Target, a TlpA family protein disulfide reductase from Gammaproteobacteria: MKIFLILVCVLLNSVTHADRLLDPMPRTMSAHEYNLPDLAGKKHKLSDLKGKFVLINFWATSCTICRAELTTLQDMYDQLRHDSEFEIVAIHAGDDLQGVEELLALSPVSYAMLMDMDLELGHWGIPTLPTTYLITPDGMFSYRALGTRVWNAPNMIDFMHQIFDDYHANKAN

Starting binder, a 63-residue minibinder: MEESEIEKIAAEFFRNPKDYSIEEAEKVKKKMKSLVDDDNEEDQQYLDFFLFLYRQYLKRREQ

Predicted starting complex, target first:
Amino acid sequence: MKIFLILVCVLLNSVTHADRLLDPMPRTMSAHEYNLPDLAGKKHKLSDLKGKFVLINFWATSCTICRAELTTLQDMYDQLRHDSEFEIVAIHAGDDLQGVEELLALSPVSYAMLMDMDLELGHWGIPTLPTTYLITPDGMFSYRALGTRVWNAPNMIDFMHQIFDDYHANKAN
Amino acid sequence: MEESEIEKIAAEFFRNPKDYSIEEAEKVKKKMKSLVDDDNEEDQQYLDFFLFLYRQYLKRREQ
Repeated sequence: MKIFLILVCVLLNSVTHADRLLDPMPRTMSAHEYNLPDLAGKKHKLSDLKGKFVLINFWATSCTICRAELTTLQDMYDQLRHDSEFEIVAIHAGDDLQGVEELLALSPVSYAMLMDMDLELGHWGIPTLPTTYLITPDGMFSYRALGTRVWNAPNMIDFMHQIFDDYHANKAN
Repeated sequence: MEESEIEKIAAEFFRNPKDYSIEEAEKVKKKMKSLVDDDNEEDQQYLDFFLFLYRQYLKRREQ
């Protein structure tokens, strides 16, 4: 009896811990603005993406685990962008423009890549890299991920679809 | 849900690095290193990001 109860508790905790998706955020918080250059120097603002879900990924070339997930972000983007109003915006922390260009020459991405050359986004209060936010079409925070995710995992893709469907269902009401 | 002390310190330094004197930033660095559990991957990630910011902070003060 006692050994069986301990074993069941351990197994339940292991199963719950294996599902790393996104952490909910208070839906009453408006996302912060940015106005950042892409690799060609063209400025982009979050407010220009109103009407779309926006996944904002903060990373740096010096962050090995960040670099490893950029490809899984691309695979997710390919799966979601045709069925939904959805954008991914990767924001590089710091001034290593050449390192970003070299990395993307080897592993191209089709989502937006912006440079926070001067570290202007301190008001986002990011505690680590990578940090990822999902922003609603209304410009509100909805979810956050601290650390890496396997963005192209089937359960992540399904979860993103559920988020989109729930948002649109609530708007219809 | 619940932020660790290490997470809070890293986020606060990122918010306003210009507001720190060099002496204050060194105290934050020592505090961060004292709080990190060597076997905790999340603690190491918070420390690594702080050290990245600290190097950028020092570089800007040399300008």

The site centred on target residues Asp118 to Leu129, mostly loop, with Ala93, Asp95 and Arg144 nearby. Binder helix 1 set Glu7, Ala10 and Ala11 against target Pro127, and Phe14 against Leu119, Leu121, Gly122 and Ile126. On binder helix 3, Tyr46 and Phe49 covered the stretch around Pro127, while Phe52, Lys59 and Arg60 met target Ala93, Asp95 and Asp118, respectively.

All structures and binding effects here were computed from modelled interfaces, not measured. Each round applied swaps to the binder and compared the result with the template, the best design up to that point.

## Round 1: positions 7, 10 and 60

Glu7→Asp + Ala10→Leu + Arg60→Asp was predicted to destabilize the complex severely. No reliable pose emerged, so explanations are tentative. The shorter Asp7 may have missed Glu7's salt bridge to target Arg144, and Asp60 would have put a negative charge beside target Asp118. The starting design remained the template.

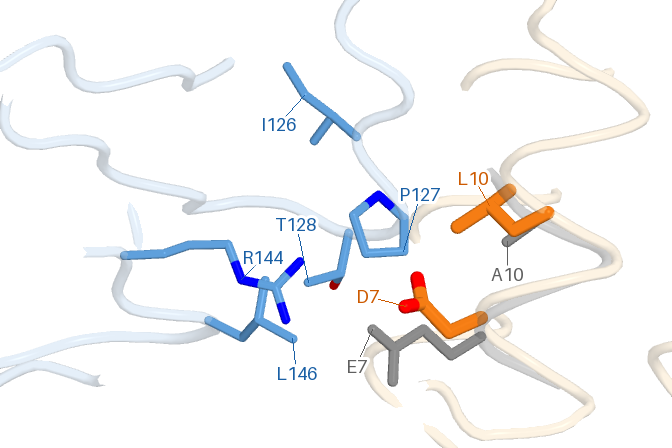
Glu7→Asp + Ala10→Leu overlaid on the earlier pose near target Pro127 and Arg144, with old side chains gray, new ones orange and target residues blue. Each close-up shows one of several predicted models, with close polar atoms joined by dashes; the text follows the consensus of the predictions, so the two can differ.

## Round 2: positions 10, 11 and 52

Ala10→Val + Ala11→Val + Phe52→Tyr was predicted to improve binding greatly. The valines kept the alanines' contacts, both on target Pro127 and Val11 also on Gly125, probably filling the space more fully. Tyr52 still packed on target Ala93 and added a hydrogen bond to its backbone. All three swaps entered the template, their separate contributions unknown.

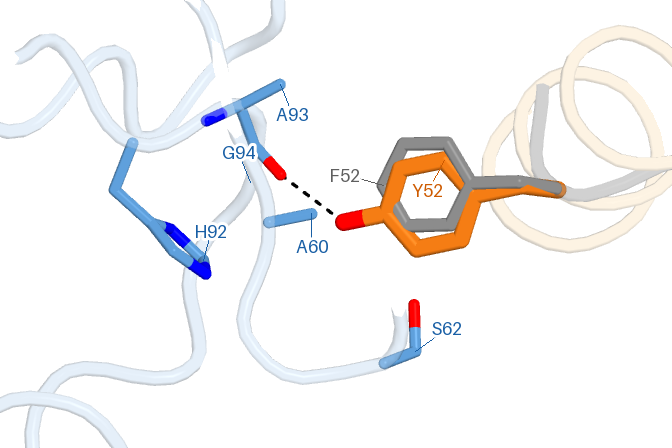
Phe52→Tyr beside target Ala60, Ser62 and Ala93.

## Round 3: positions 14 and 49

With Phe14→Ile + Phe49→Met, binding was predicted to be badly impaired. Ile14 touched only target Gly122, giving up Leu119, Leu121 and Ile126. Met49 retained the ring's partners, and binder Leu53 picked up Leu119. The stripped hydrophobic packing at 14 looked the likelier cause, and the template stood.

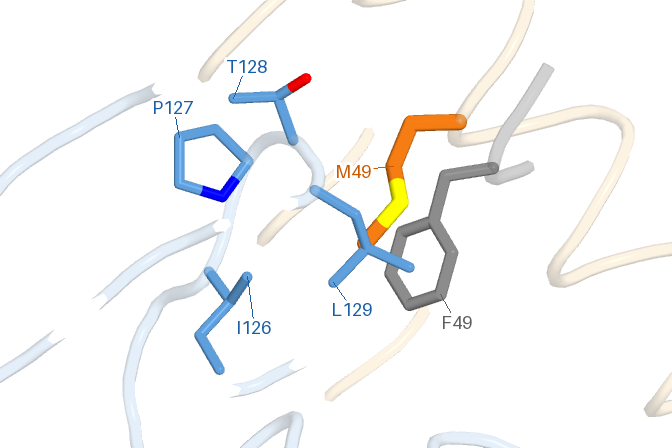
Phe49→Met against target Ile126, Pro127, Thr128 and Leu129.

## Round 4: positions 11, 46 and 60

Val11→Leu + Tyr46→Leu + Arg60→Trp was predicted to destabilize the complex. Leu11 additionally reached target Ile126 and Trp60 reached Leu119, but Leu46 lost Thr128 and binder Phe14 slipped off Leu121. The new contacts apparently did not repay those losses, and the swaps were dropped.

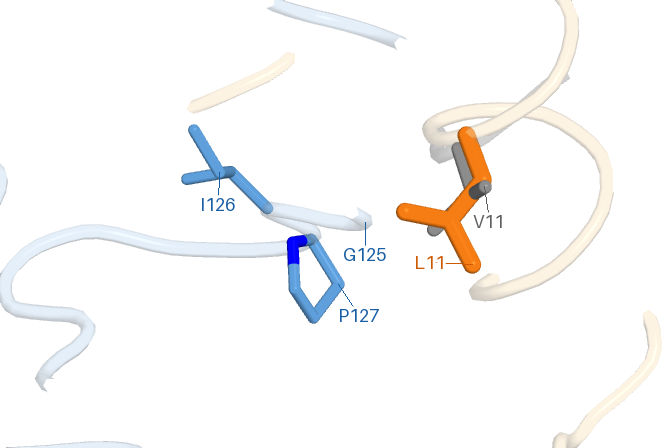
Val11→Leu next to target Gly125, Ile126 and Pro127.

## Round 5: positions 11, 14 and 49

For Val11→Trp + Phe14→Thr + Phe49→Leu, the prediction was a large impairment of binding. The binder could not be placed with confidence. Both phenylalanines had spanned several target residues, which smaller side chains plausibly could not cover, and tryptophan may have crowded target Gly125 and Pro127. None was kept.

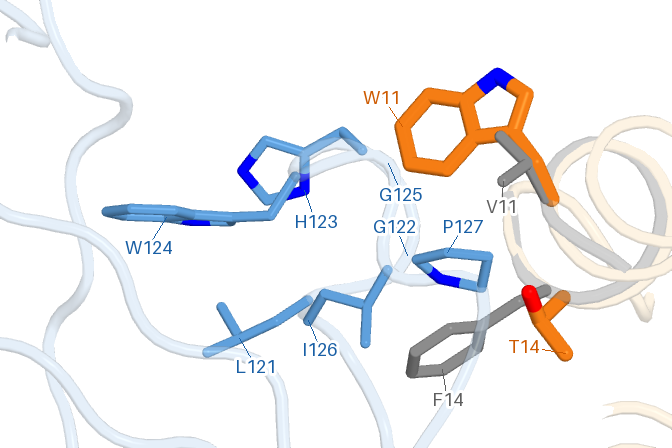
Val11→Trp + Phe14→Thr, superimposed on the earlier pose along target Leu121 to Pro127.

## Round 6: positions 45 and 52

Gln45→Ser + Tyr52→His was predicted to leave binding essentially unchanged. Ser45 hydrogen-bonded to target Thr128, which Gln45 had only grazed. His52 lost the packing on target Ala93 but kept the backbone hydrogen bond and added one to Ser62. Polar gains may have offset lost packing; the template stayed.

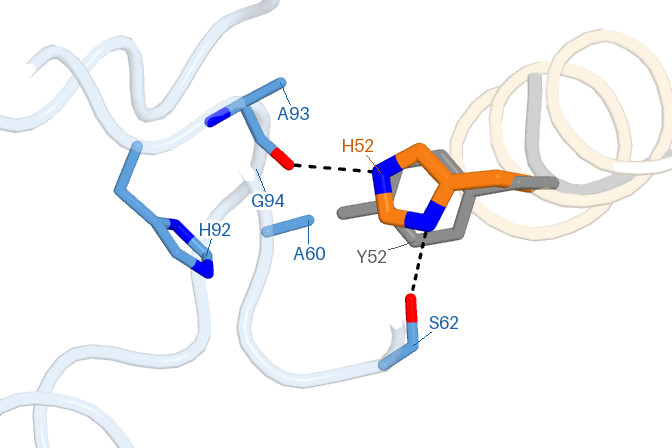
Tyr52→His near target Ser62 and Ala93.

## Round 7: positions 10 and 14

A large destabilization of the complex was predicted for Val10→Ala + Phe14→Ile. Ala10 no longer held steadily to target Pro127. Ile14 again kept only Gly122, with binder Leu53 meeting Leu119 as in round 3. The repeat suggested that a branched aliphatic chain could not match the ring's reach. Both swaps were discarded.

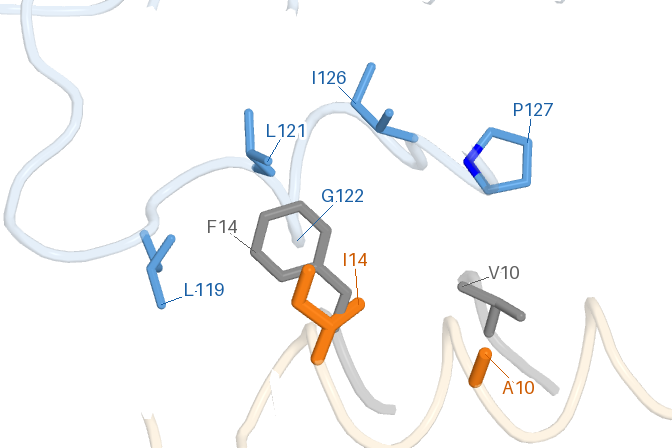
Val10→Ala + Phe14→Ile facing target Leu119, Gly122, Ile126 and Pro127.

## Round 8: positions 52 and 60

Tyr52→Trp + Arg60→Lys had no appreciable predicted effect on the stability of the complex. Trp52 traded the hydrogen bond to target Ala93 for one to Ser62, and packed on Leu119 as well as Ala93. Lys60 stayed against Asp118 and bonded to its backbone. These seemed to be even exchanges, and the template was retained.

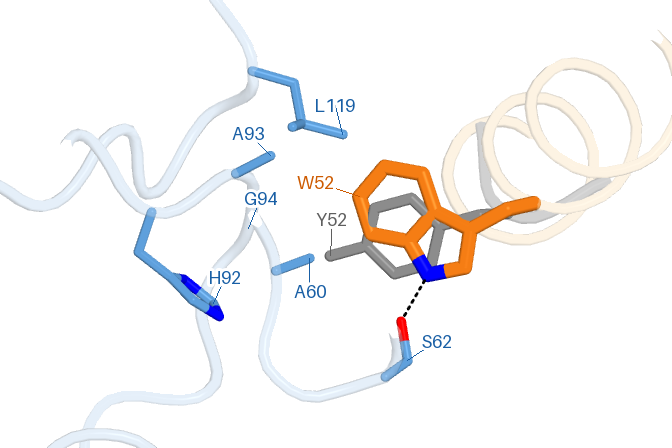
Tyr52→Trp among target Ser62, Ala93 and Leu119.

## Round 9: positions 7 and 14

Glu7→Tyr + Phe14→Tyr was predicted to stabilize the complex. In the template, Glu7 had only packed on target Pro127; Tyr7 did that and also hydrogen-bonded to Arg144. Tyr14 kept a ring on Leu119, Gly122 and Ile126, though not Leu121. The new bond may explain the gain, but neither swap was tested alone. Both joined the template.

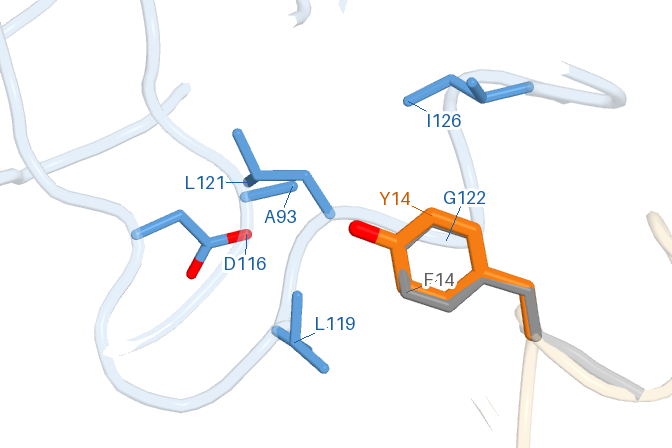
Phe14→Tyr beside target Leu119, Leu121, Gly122 and Ile126.

## Round 10: positions 45, 52 and 59

Binding was predicted to be strongly impaired by Gln45→Met + Tyr52→Ile + Lys59→Tyr. Tyr52 had packed on target Ala60 and Ala93 and bonded to the Ala93 backbone, whereas Ile52 made only glancing contact. Tyr59 lay against Asp95 without the salt bridge. Those losses probably outweighed Met45's hold on Thr128 and a new bond from binder Tyr14 to Asp116. The template stood.

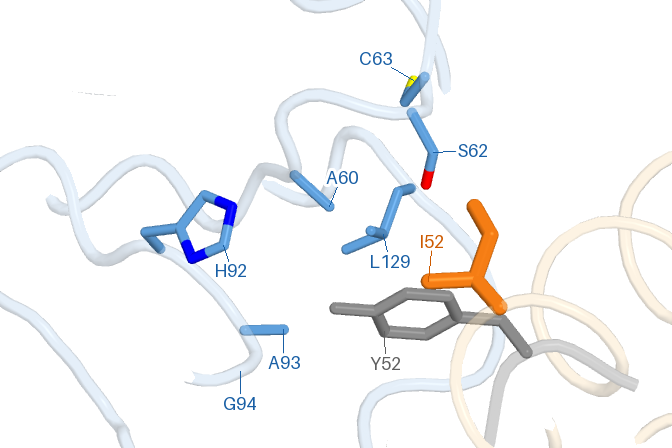
Tyr52→Ile near target Ala60, Ser62, Ala93 and Leu129.

## Round 11: positions 7, 15 and 49

Tyr7→His + Arg15→Trp + Phe49→Asn was predicted to destabilize the complex sharply. The models gave no dependable pose. A small polar asparagine seemed ill suited to target Ile126, Pro127 and Leu129, which Phe49 had covered, although replacing Arg15 on target His123 could also have mattered. Nothing was carried forward.

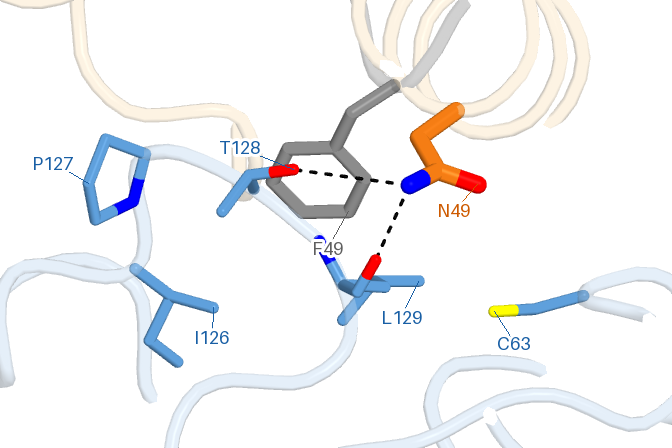
Phe49→Asn with target Ile126, Pro127, Thr128 and Leu129.

## Round 12: positions 14 and 15

Tyr14→Glu + Arg15→Lys brought a large predicted impairment of binding. The binder's placement was uncertain. Lysine preserved the charge at 15, so suspicion fell on Glu14, which would have set a carboxylate against hydrophobic target Leu119 and Ile126. The pair was dropped.

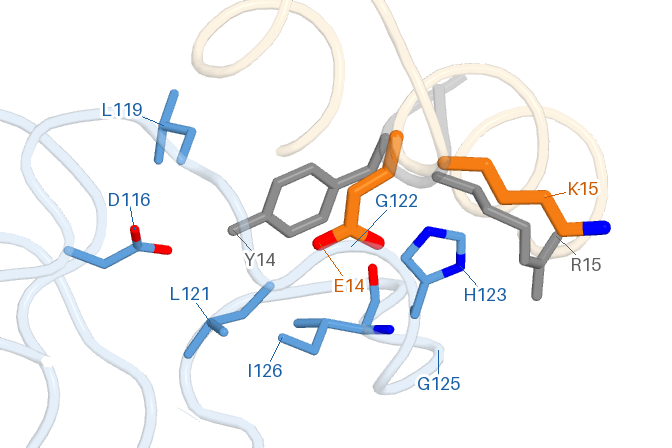
Tyr14→Glu + Arg15→Lys laid onto the earlier pose near target Leu119, Gly122, His123 and Ile126.

## Round 13: positions 52, 56 and 60

The complex was predicted to be much less stable with Tyr52→Arg + Gln56→Leu + Arg60→Lys. Arg52 left target Ala60 and Ala93 for Ser62 and Cys63, hydrogen-bonding to the serine. Leu56 kept Leu119 and added Gly94, and Lys60 preserved the Asp118 salt bridge. Losing the ring on Ala93 was the most plausible cost. The template was unchanged.

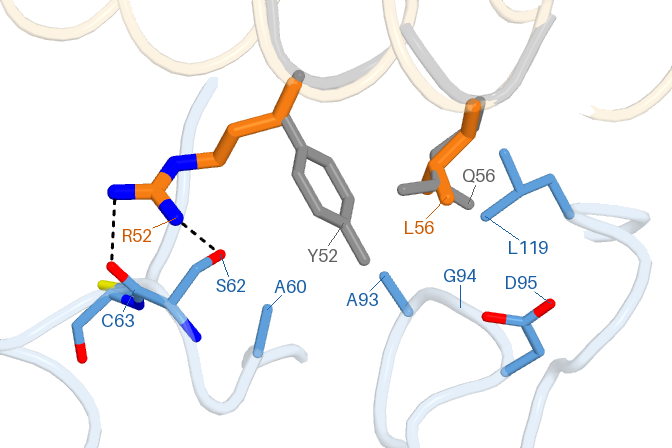
Tyr52→Arg + Gln56→Leu around target Ser62, Cys63, Ala93, Gly94 and Leu119.

## Round 14: positions 46, 59 and 60

Tyr46→Lys + Lys59→Glu + Arg60→Glu was predicted to impair binding severely. No trustworthy pose was found. The charge reversals would have turned salt bridges with target Asp95 and Asp118 into likely repulsions, while Lys46 removed a ring from Pro127 and Thr128. The swaps were set aside.

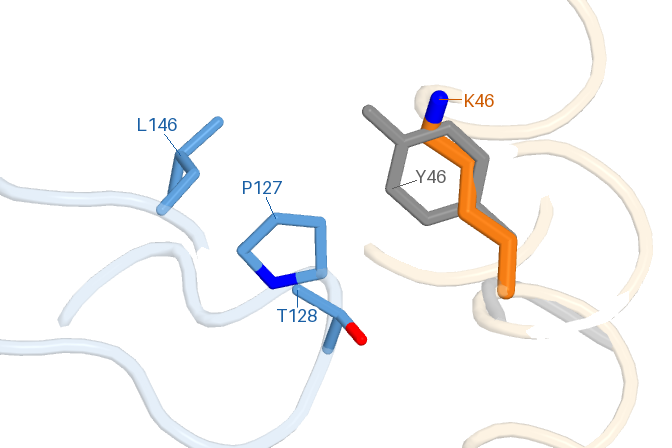
Tyr46→Lys overlaid on the earlier pose beside target Pro127, Thr128 and Leu146.

## Round 15: positions 7, 56 and 60

Predicted binding was about the same with Tyr7→His + Gln56→His + Arg60→Lys. His7 stayed on target Pro127 without bonding to Arg144, and Lys60 only brushed Asp118. His56 added packing on Asp118, and binder Tyr52 reached Leu119. Either these changes balanced or the lost polar contacts mattered little. The template stayed.

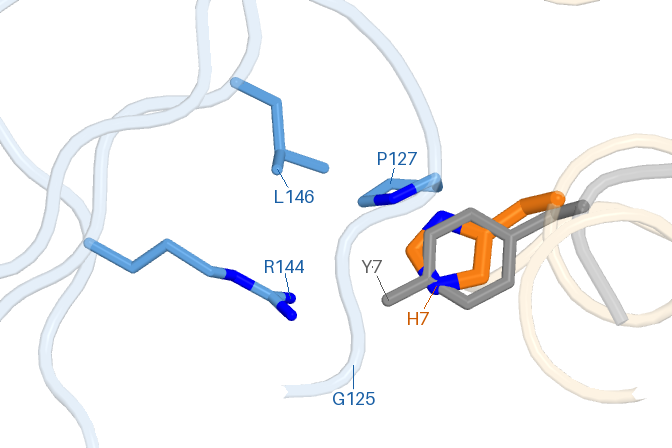
Tyr7→His near target Pro127 and Arg144.

## Round 16: positions 45, 46 and 60

Gln45→Leu + Tyr46→His + Arg60→Asn was predicted to impair binding. The Leu45 backbone bonded to target Thr128, and His46 to the Pro127 backbone. However, His46 lost the packing on Thr128 and Asn60 lost hold of Asp118, which probably cost more than the new bonds gave. These swaps were not adopted.

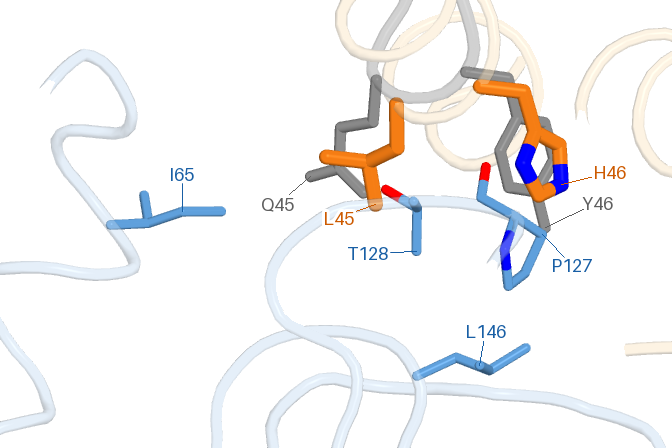
Gln45→Leu + Tyr46→His beside target Ile65, Pro127 and Thr128.

## The resulting design

The best design was the round 9 template, carrying Glu7→Tyr + Ala10→Val + Ala11→Val + Phe14→Tyr + Phe52→Tyr. It had a confidently modelled interface and was predicted to bind far better than the starting binder.

Its sequence: MEESEIYKIVVEFYRNPKDYSIEEAEKVKKKMKSLVDDDNEEDQQYLDFFLYLYRQYLKRREQ

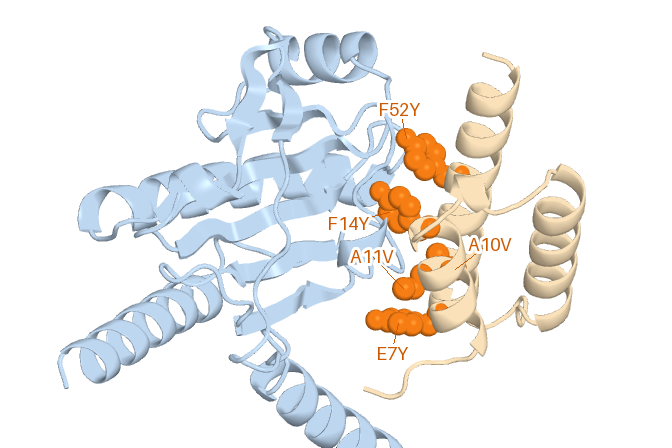
The whole final complex, with the target pale blue, the binder pale orange and side chains that differ from the start as orange spheres.

## What the predictions favored

Because swaps always came in groups, preferences at single positions remained inferences. The predictions favored close hydrophobic cover of target Leu119 and Ile126 to Leu129. That meant Tyr or Phe at binder position 14, Phe at 49 and Tyr at 46; every variant that gave up one of these residues for another kind fared worse. Around target Pro127, they favored valines at 10 and 11 and a ring at 7, either Tyr or His.

Binder position 52 suited an aromatic side chain able to hydrogen-bond near target Ala93 or Ser62. Tyr, His and Trp appeared comparable, while variants with Ile or Arg did poorly. Facing target Asp95 and Asp118, the predictions favored Lys at 59 and Arg or Lys at 60. The main things to avoid were acidic residues at those two positions, non-aromatic residues at 14 or 49, and giving up broad packing for an extra hydrogen bond.